The binder covers a mixed surface on its target, a polymerase nucleotidyl transferase domain-containing protein from Cytophagales. Helices present aromatic and aliphatic side chains beside a stretch of β-strand, with loops and several acidic residues nearby. The binder is a nanobody, numbered sequentially along its chain. All structures and outcomes here are computed, and none comes from an assay.

Target sequence: MEATINPAIEPIVREFKTALQAMYGDRLREVILYGSYARGDYDDESDIDLMVVLSDEKVNTIGEVWKMGDLTTGLLFDYGKVISVLPVAASRFTTSYMPVYQNARREGIML

Starting nanobody: EVQLVESGGGVVQPGGSLRLSCAASGFTFSVGTSYWYRQAAGIERELIASIQPDGSTRYVDSVKGRFTISRDNSENTMYLQMNSLRAEDTGLYYCARFGFESGGPLSAKLYWGQGTLVTVSS

A model of the two together, with the target as the first chain:
Amino acid sequence: MEATINPAIEPIVREFKTALQAMYGDRLREVILYGSYARGDYDDESDIDLMVVLSDEKVNTIGEVWKMGDLTTGLLFDYGKVISVLPVAASRFTTSYMPVYQNARREGIML
Amino acid sequence: EVQLVESGGGVVQPGGSLRLSCAASGFTFSVGTSYWYRQAAGIERELIASIQPDGSTRYVDSVKGRFTISRDNSENTMYLQMNSLRAEDTGLYYCARFGFESGGPLSAKLYWGQGTLVTVSS
Repeated sequence: MEATINPAIEPIVREFKTALQAMYGDRLREVILYGSYARGDYDDESDIDLMVVLSDEKVNTIGEVWKMGDLTTGLLFDYGKVISVLPVAASRFTTSYMPVYQNARREGIML
Repeated sequence: EVQLVESGGGVVQPGGSLRLSCAASGFTFSVGTSYWYRQAAGIERELIASIQPDGSTRYVDSVKGRFTISRDNSENTMYLQMNSLRAEDTGLYYCARFGFESGGPLSAKLYWGQGTLVTVSS
């Protein structure tokens, strides 16, 4: 059973995940598409919302965003789409009741 | 609250120079990648330059060698030095910077300024 991803962004999210796998190795647990592109209510101005689930016990969110910055900037130059990343520890993703995590668990597309 | 304010636009002759500034407020330091965009009349906004937190830069071919993006983190200000300006550089110039929403989950989002007008005409 395949998740349905908008063909216009599929090459972008695939390239992102491939690069993250190389960058993070075993630390990378999941890359989850969420937000409007996962729900299907996006428009031309919508960001691609990607949750990056890491095995780390604690995640320095600012530091991980910086580490991904060259990748997301390169994709912005290549494809013209903004990627909004949300790094999160796997334990927090699994257990948190914050709406963003609940929505990602319910509506997100595993990549 | 995150705010970005561009300045330094104006009217210049072809071959001239301008330096644009983008001042940020609403957080204590700059995080993430910063960008300059421009928009000519009737055309979609174009990404032209970026600067990473580590200082590395990227440019589109049309401005490479003529424009230089730089940053002063102590002043929370980004710059675009534009040299050898051409008529096709005319447009509204926007800065954009990654920031984090206050009070919510930490996700990187782009924040935009209002733009500053650059007119290159003889």

Each variant is made from the current lead, the best design so far, and compared with it. Substitutions always belong to the binder.

The first variant is R58V, in CDR2. The arginine forms a salt bridge with target D70 and rests against target F77. The substitution is predicted to weaken binding greatly. No reliable pose emerges, but a short, neutral valine presumably supplies neither the charge nor the reach of arginine.

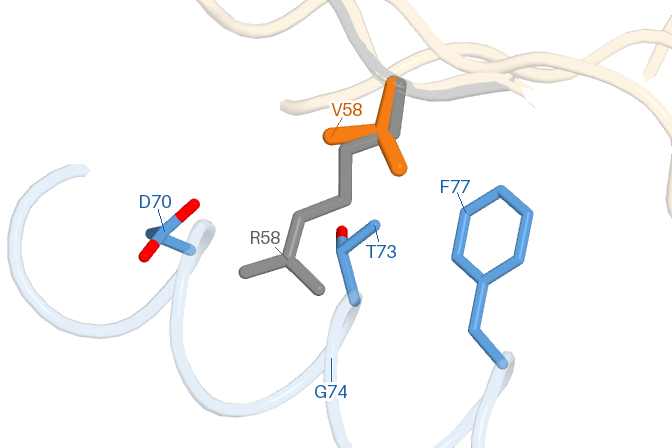
R58V is laid onto the lead's pose near target D70, T73, G74 and F77, with the old side chain gray, the new one orange and target residues blue. Each close-up shows one of several predicted models, with close polar atoms joined by dashes; a bond that most other predictions lack is treated as absent in the text.

Y35E+F100Q alters two aromatic residues. In CDR1, Y35 hydrogen-bonds to target T73 and lies against T73 and L76; in CDR3, F100 contacts target I62 and V65. In this model, the pair appears to leave the binder much worse at binding. The complex is uncertain. Polar groups may suit these largely nonpolar patches poorly, though the two effects cannot be separated.

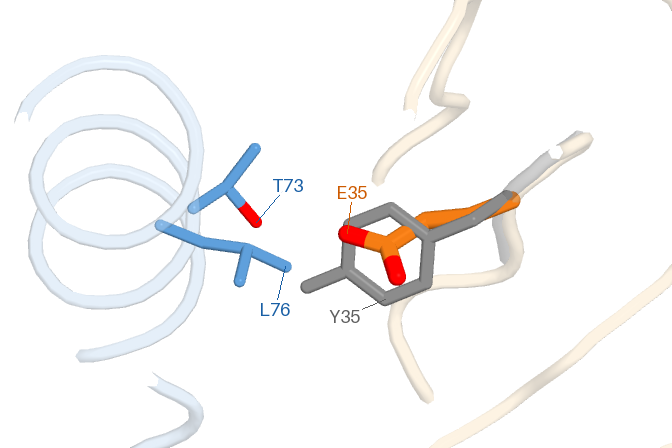
Y35E is overlaid on the lead's pose beside target T73 and L76.

Y35H exchanges the same tyrosine, against target T73 and L76, for a smaller ring. The prediction is a probable impairment. The binder cannot be placed confidently, but histidine may be too polar a neighbor for the target's leucine.

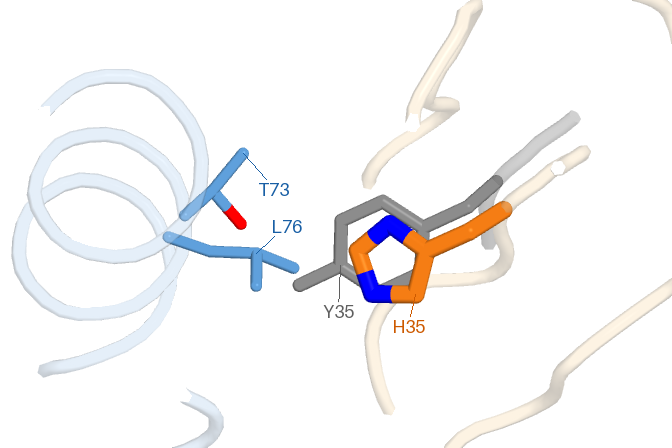
Y35H is shown with target T73 and L76.

K109D reverses the charge of a CDR3 residue that only grazes target S84. It weakens predicted binding sharply, leaving no dependable pose. So slight a contact hardly explains the loss; repulsion from nearby target D47 is a likelier cause.

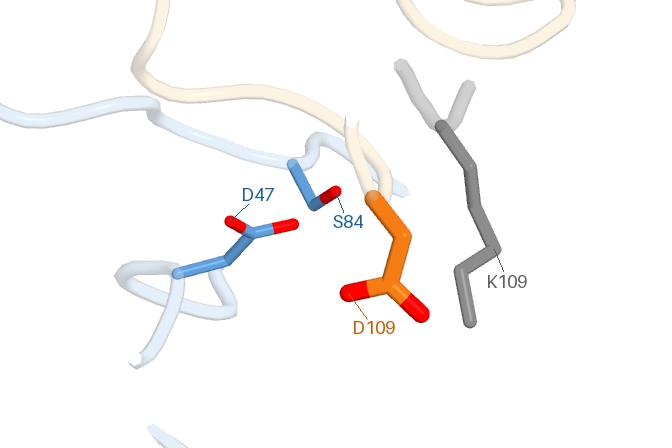
K109D is laid onto the lead's pose near target D47 and S84.

S50Q lengthens a CDR2 side chain that sits against target F77. The modelled binder appears far worse at binding, and its position is unresolved. Glutamine may need more room than the target's ring leaves.

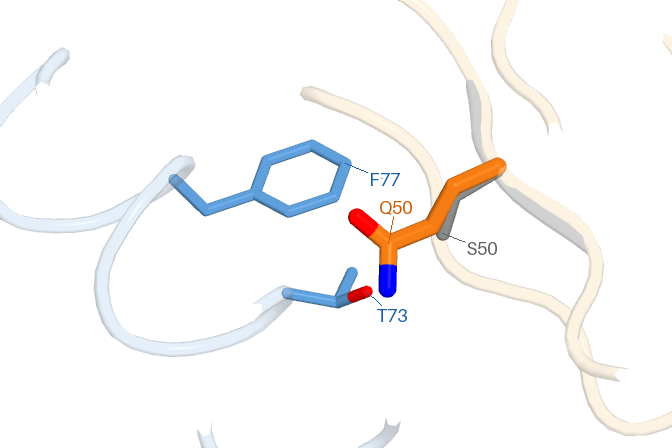
S50Q is overlaid on the lead's pose beside target T73 and F77.

R58K puts another cation in place of the arginine that meets target D70 and F77. The computed outcome is a probable impairment, without a settled pose. The loss is smaller than with valine, suggesting that charge helps but that arginine's flat, hydrogen-bonding guanidinium group also matters.

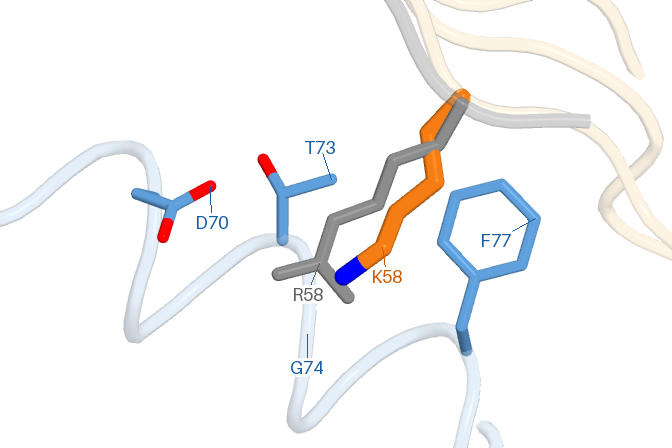
R58K is shown with target D70, T73, G74 and F77.

R58Y+S107D replaces that arginine together with a CDR3 serine lying against target L86. The pair is expected to weaken binding greatly. No contacts can be assigned reliably, although tyrosine could not preserve a salt bridge, and aspartate may be unwelcome beside leucine.

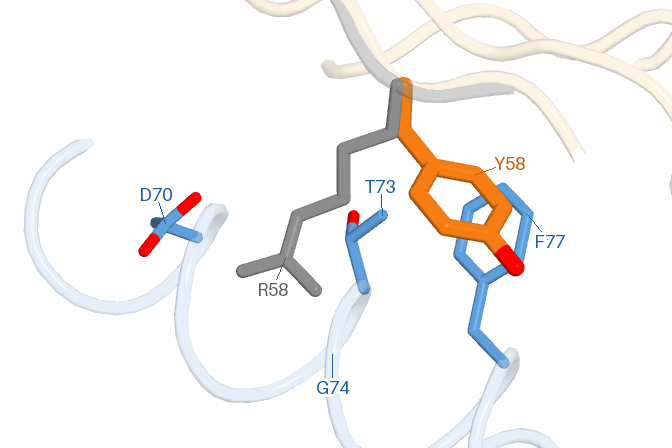
R58Y is laid onto the lead's pose near target D70, T73, G74 and F77.

Y59M changes a CDR2 tyrosine that merely brushes target F77. In this model, the binder appears no better or worse at binding, and the substitution is not kept. Methionine makes no consistent target contact, as befits a peripheral position.

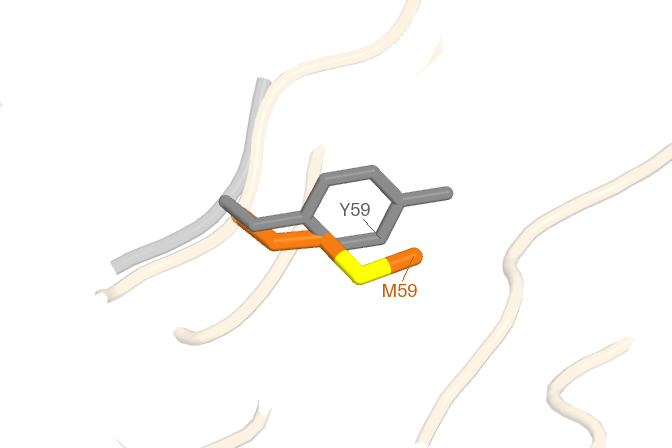
Y59M is shown with no target residue close enough to draw.

S107D now stands alone, replacing the serine against target L86. The prediction is a probable impairment. The pose is uncertain, but stripping water from a carboxylate beside leucine is plausibly costly. The larger loss with R58Y+S107D suggests that R58Y carries a penalty of its own.

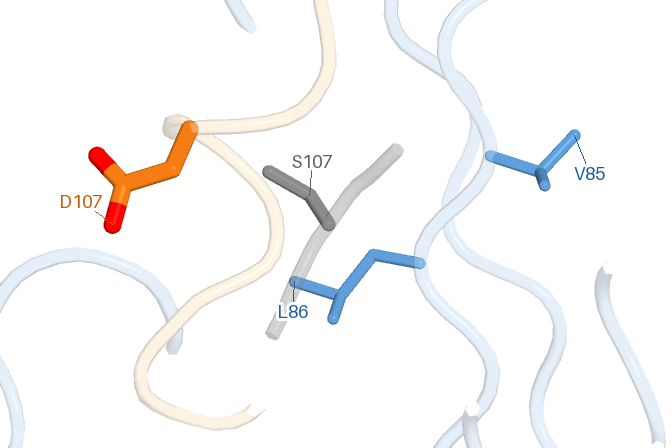
S107D is overlaid on the lead's pose beside target V85 and L86.

R58H places an imidazole where arginine contacts target D70 and F77. It weakens modelled binding severely and yields no trustworthy pose. Histidine is shorter and mostly neutral, so all the substitutions here are consistent with a preference for a long, positive side chain.

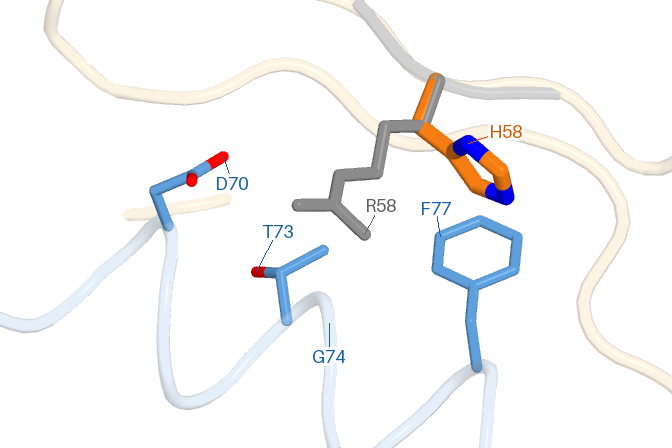
R58H is laid onto the lead's pose near target D70, T73, G74 and F77.

Y35L makes an aliphatic residue of the tyrosine that hydrogen-bonds to target T73 and touches L76. In this model, the binder appears better at binding, and the variant becomes the current lead. Leucine only skims those two residues, while binder V31 and Q52 lose packing against target I62 and D70, respectively. The contacts do not explain the gain, although comparison with histidine and glutamate suggests that nonpolar character matters more here than the hydrogen bond.

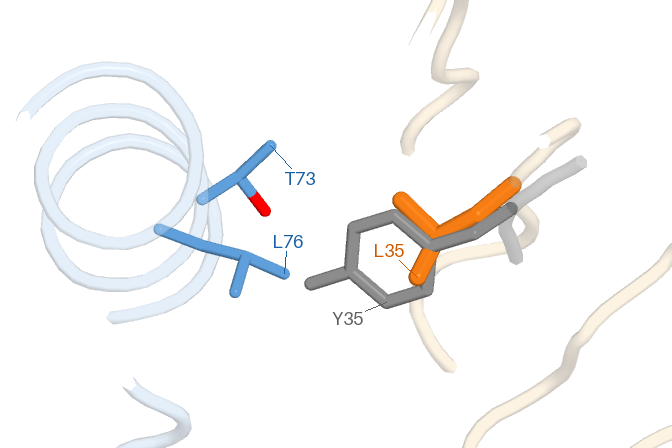
Y35L is shown with target T73 and L76.

L106G+A108F redistributes bulk within CDR3. In the current lead, L106 contacts target T61, and A108 makes a backbone hydrogen bond to target S84. The computed outcome is a probable improvement, and both substitutions are carried forward. G106 lightly touches target L86, while F108 lies against target V65 and V85 and forms a backbone-to-backbone hydrogen bond with V85.

Elsewhere, binder V31 regains target I62, and binder Q52 touches and hydrogen-bonds to target D70, giving up a bond to T73. Binder F100 and S107 lose target I62 and L86, respectively. The new ring may fill space between helix and strand while glycine lets the loop adjust, but neither substitution is tested alone.

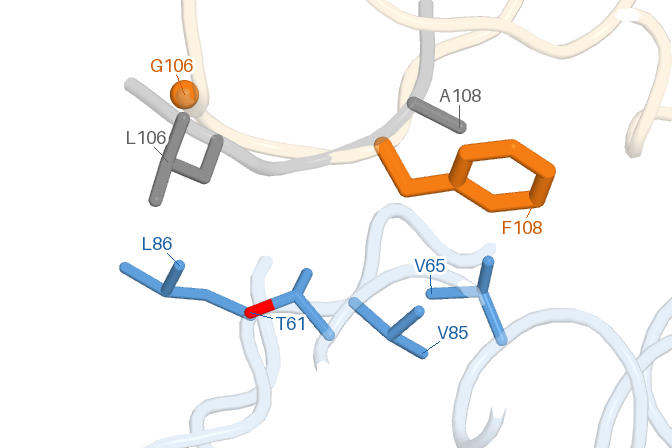
L106G+A108F is shown with target T61, V65, V85 and L86.

P105D replaces a CDR3 proline that has no persistent target contact in the current lead. It strengthens predicted binding and is retained. D105 rests against target P99 and forms a main-chain hydrogen bond with the backbone of target V100. Binder Q52 gains a bond to the backbone of target D70, binder F98 reaches target S84, binder F100 moves from target V65 to L86, and binder V31 leaves target W66. Removing proline frees the backbone and restores an amide hydrogen, which may matter more than the added charge.

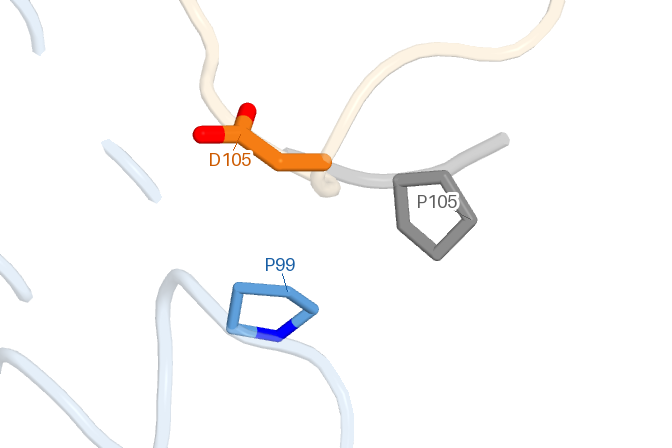
P105D is shown near target P99, with the previous binder laid onto the new pose.

V31L+F98D changes a CDR1 valine against target I62 and a CDR3 phenylalanine against target V82 and S84. The modelled binder appears much worse at binding and has no well-defined pose. Trading a ring for a charge beside the target's valine is a plausible cause, but the larger leucine may contribute.

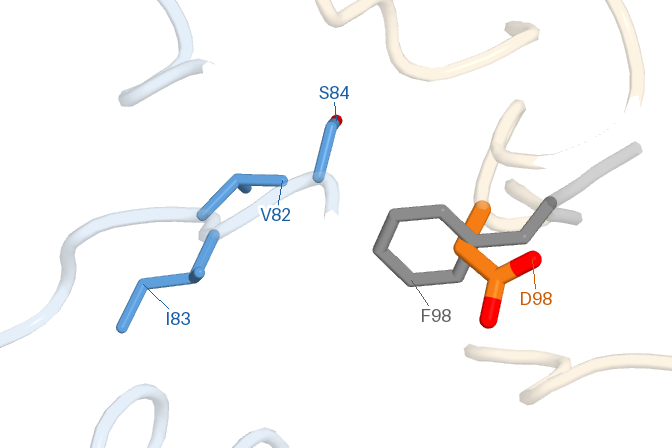
F98D is overlaid on the lead's pose beside target V82, I83 and S84.

P53I+G106I introduces two isoleucines. P53, in CDR2, lies against target W66, and G106 has only glancing contact with target L86, M98 and V100. The prediction is a probable impairment, and a large one. I53 still meets target W66, and I106 packs against target L86, M98 and Y101. However, binder R58 loses its salt bridge to target D70, binder Q52 trades the backbone of target D70 for T73, and binder F98 leaves target S84. Added local packing seems to come at the expense of the wider interface, and either substitution could be responsible.

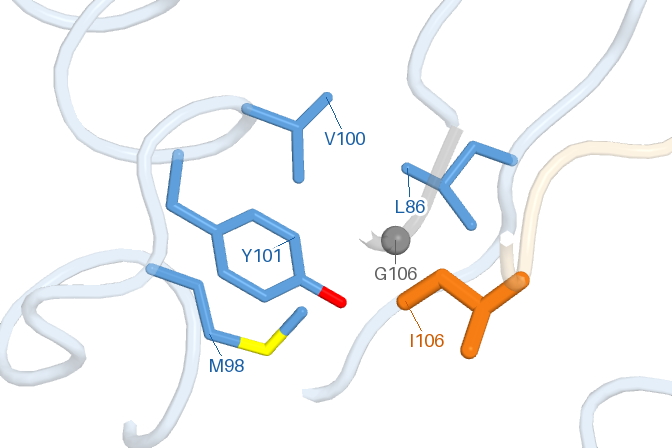
G106I is shown with target L86, M98, V100 and Y101.

F29S+K109R replaces a CDR1 phenylalanine against target I62 and the lysine that grazes target S84. The pair is predicted to strengthen binding and becomes the current lead. S29 scarcely reaches target I62, whereas R109 rests on target S84 and forms salt bridges with D47 and D49. Binder V31 and F100 regain target W66 and I62, respectively, and binder R58 switches its salt bridge from target D70 to D78. Binder Q52 loses its bond to the backbone of target D70, and binder F98 loses target S84. Charge pairing at position 109 would explain both this gain and the loss with K109D, although the share due to F29S is unknown.

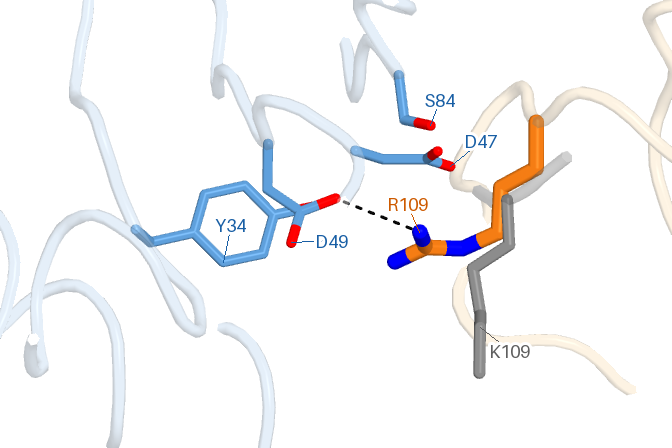
K109R is shown with target Y34, D47, D49 and S84.

The best design overall is F29S+Y35L+P105D+L106G+A108F+K109R. It has a confidently modelled interface and is predicted to bind far better than the starting nanobody.

Final sequence: EVQLVESGGGVVQPGGSLRLSCAASGFTSSVGTSLWYRQAAGIERELIASIQPDGSTRYVDSVKGRFTISRDNSENTMYLQMNSLRAEDTGLYYCARFGFESGGDGSFRLYWGQGTLVTVSS

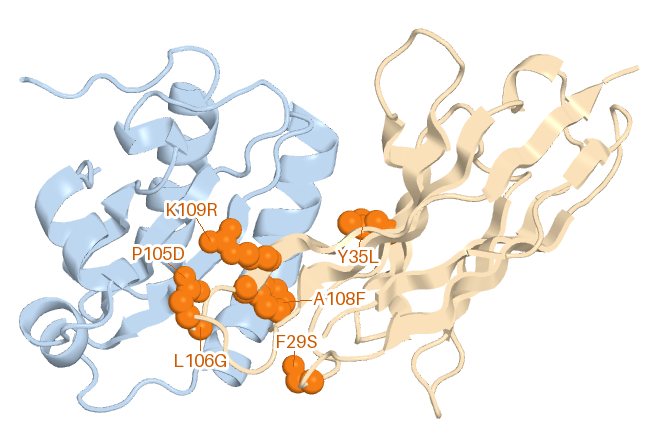
The final complex is shown with the target pale blue, the binder pale orange and side chains that differ from the start as orange spheres.

On the target's helices, the predictions favor nonpolar packing bordered by polar contacts. Binder L35, L47, V60 and a small S50 cover target L76 and F77, while binder V31, P53 and F100 cover target I62, V65 and W66. Binder T33 and Q52 hydrogen-bond to target T73 and D70, and arginine is preferred at binder position 58, where it can lie against target F77 and reach a carboxylate.

Along the strand and neighboring loops, they favor binder aromatics at 98 and 108, glycine at 106, aspartate over proline at 105, and backbone hydrogen bonds to target V85 and V100. Binder R109 and R45 complement the acidic patch formed by target D47, D49 and E45. The predictions argue against replacing binder R58, or placing glutamine at 50, histidine at 35 or aspartate at 107 or 109. Less certainly, because the evidence comes from paired substitutions, they also disfavor glutamate at 35, polar replacements at 98 and 100, and added bulk at 31, 53 and 106.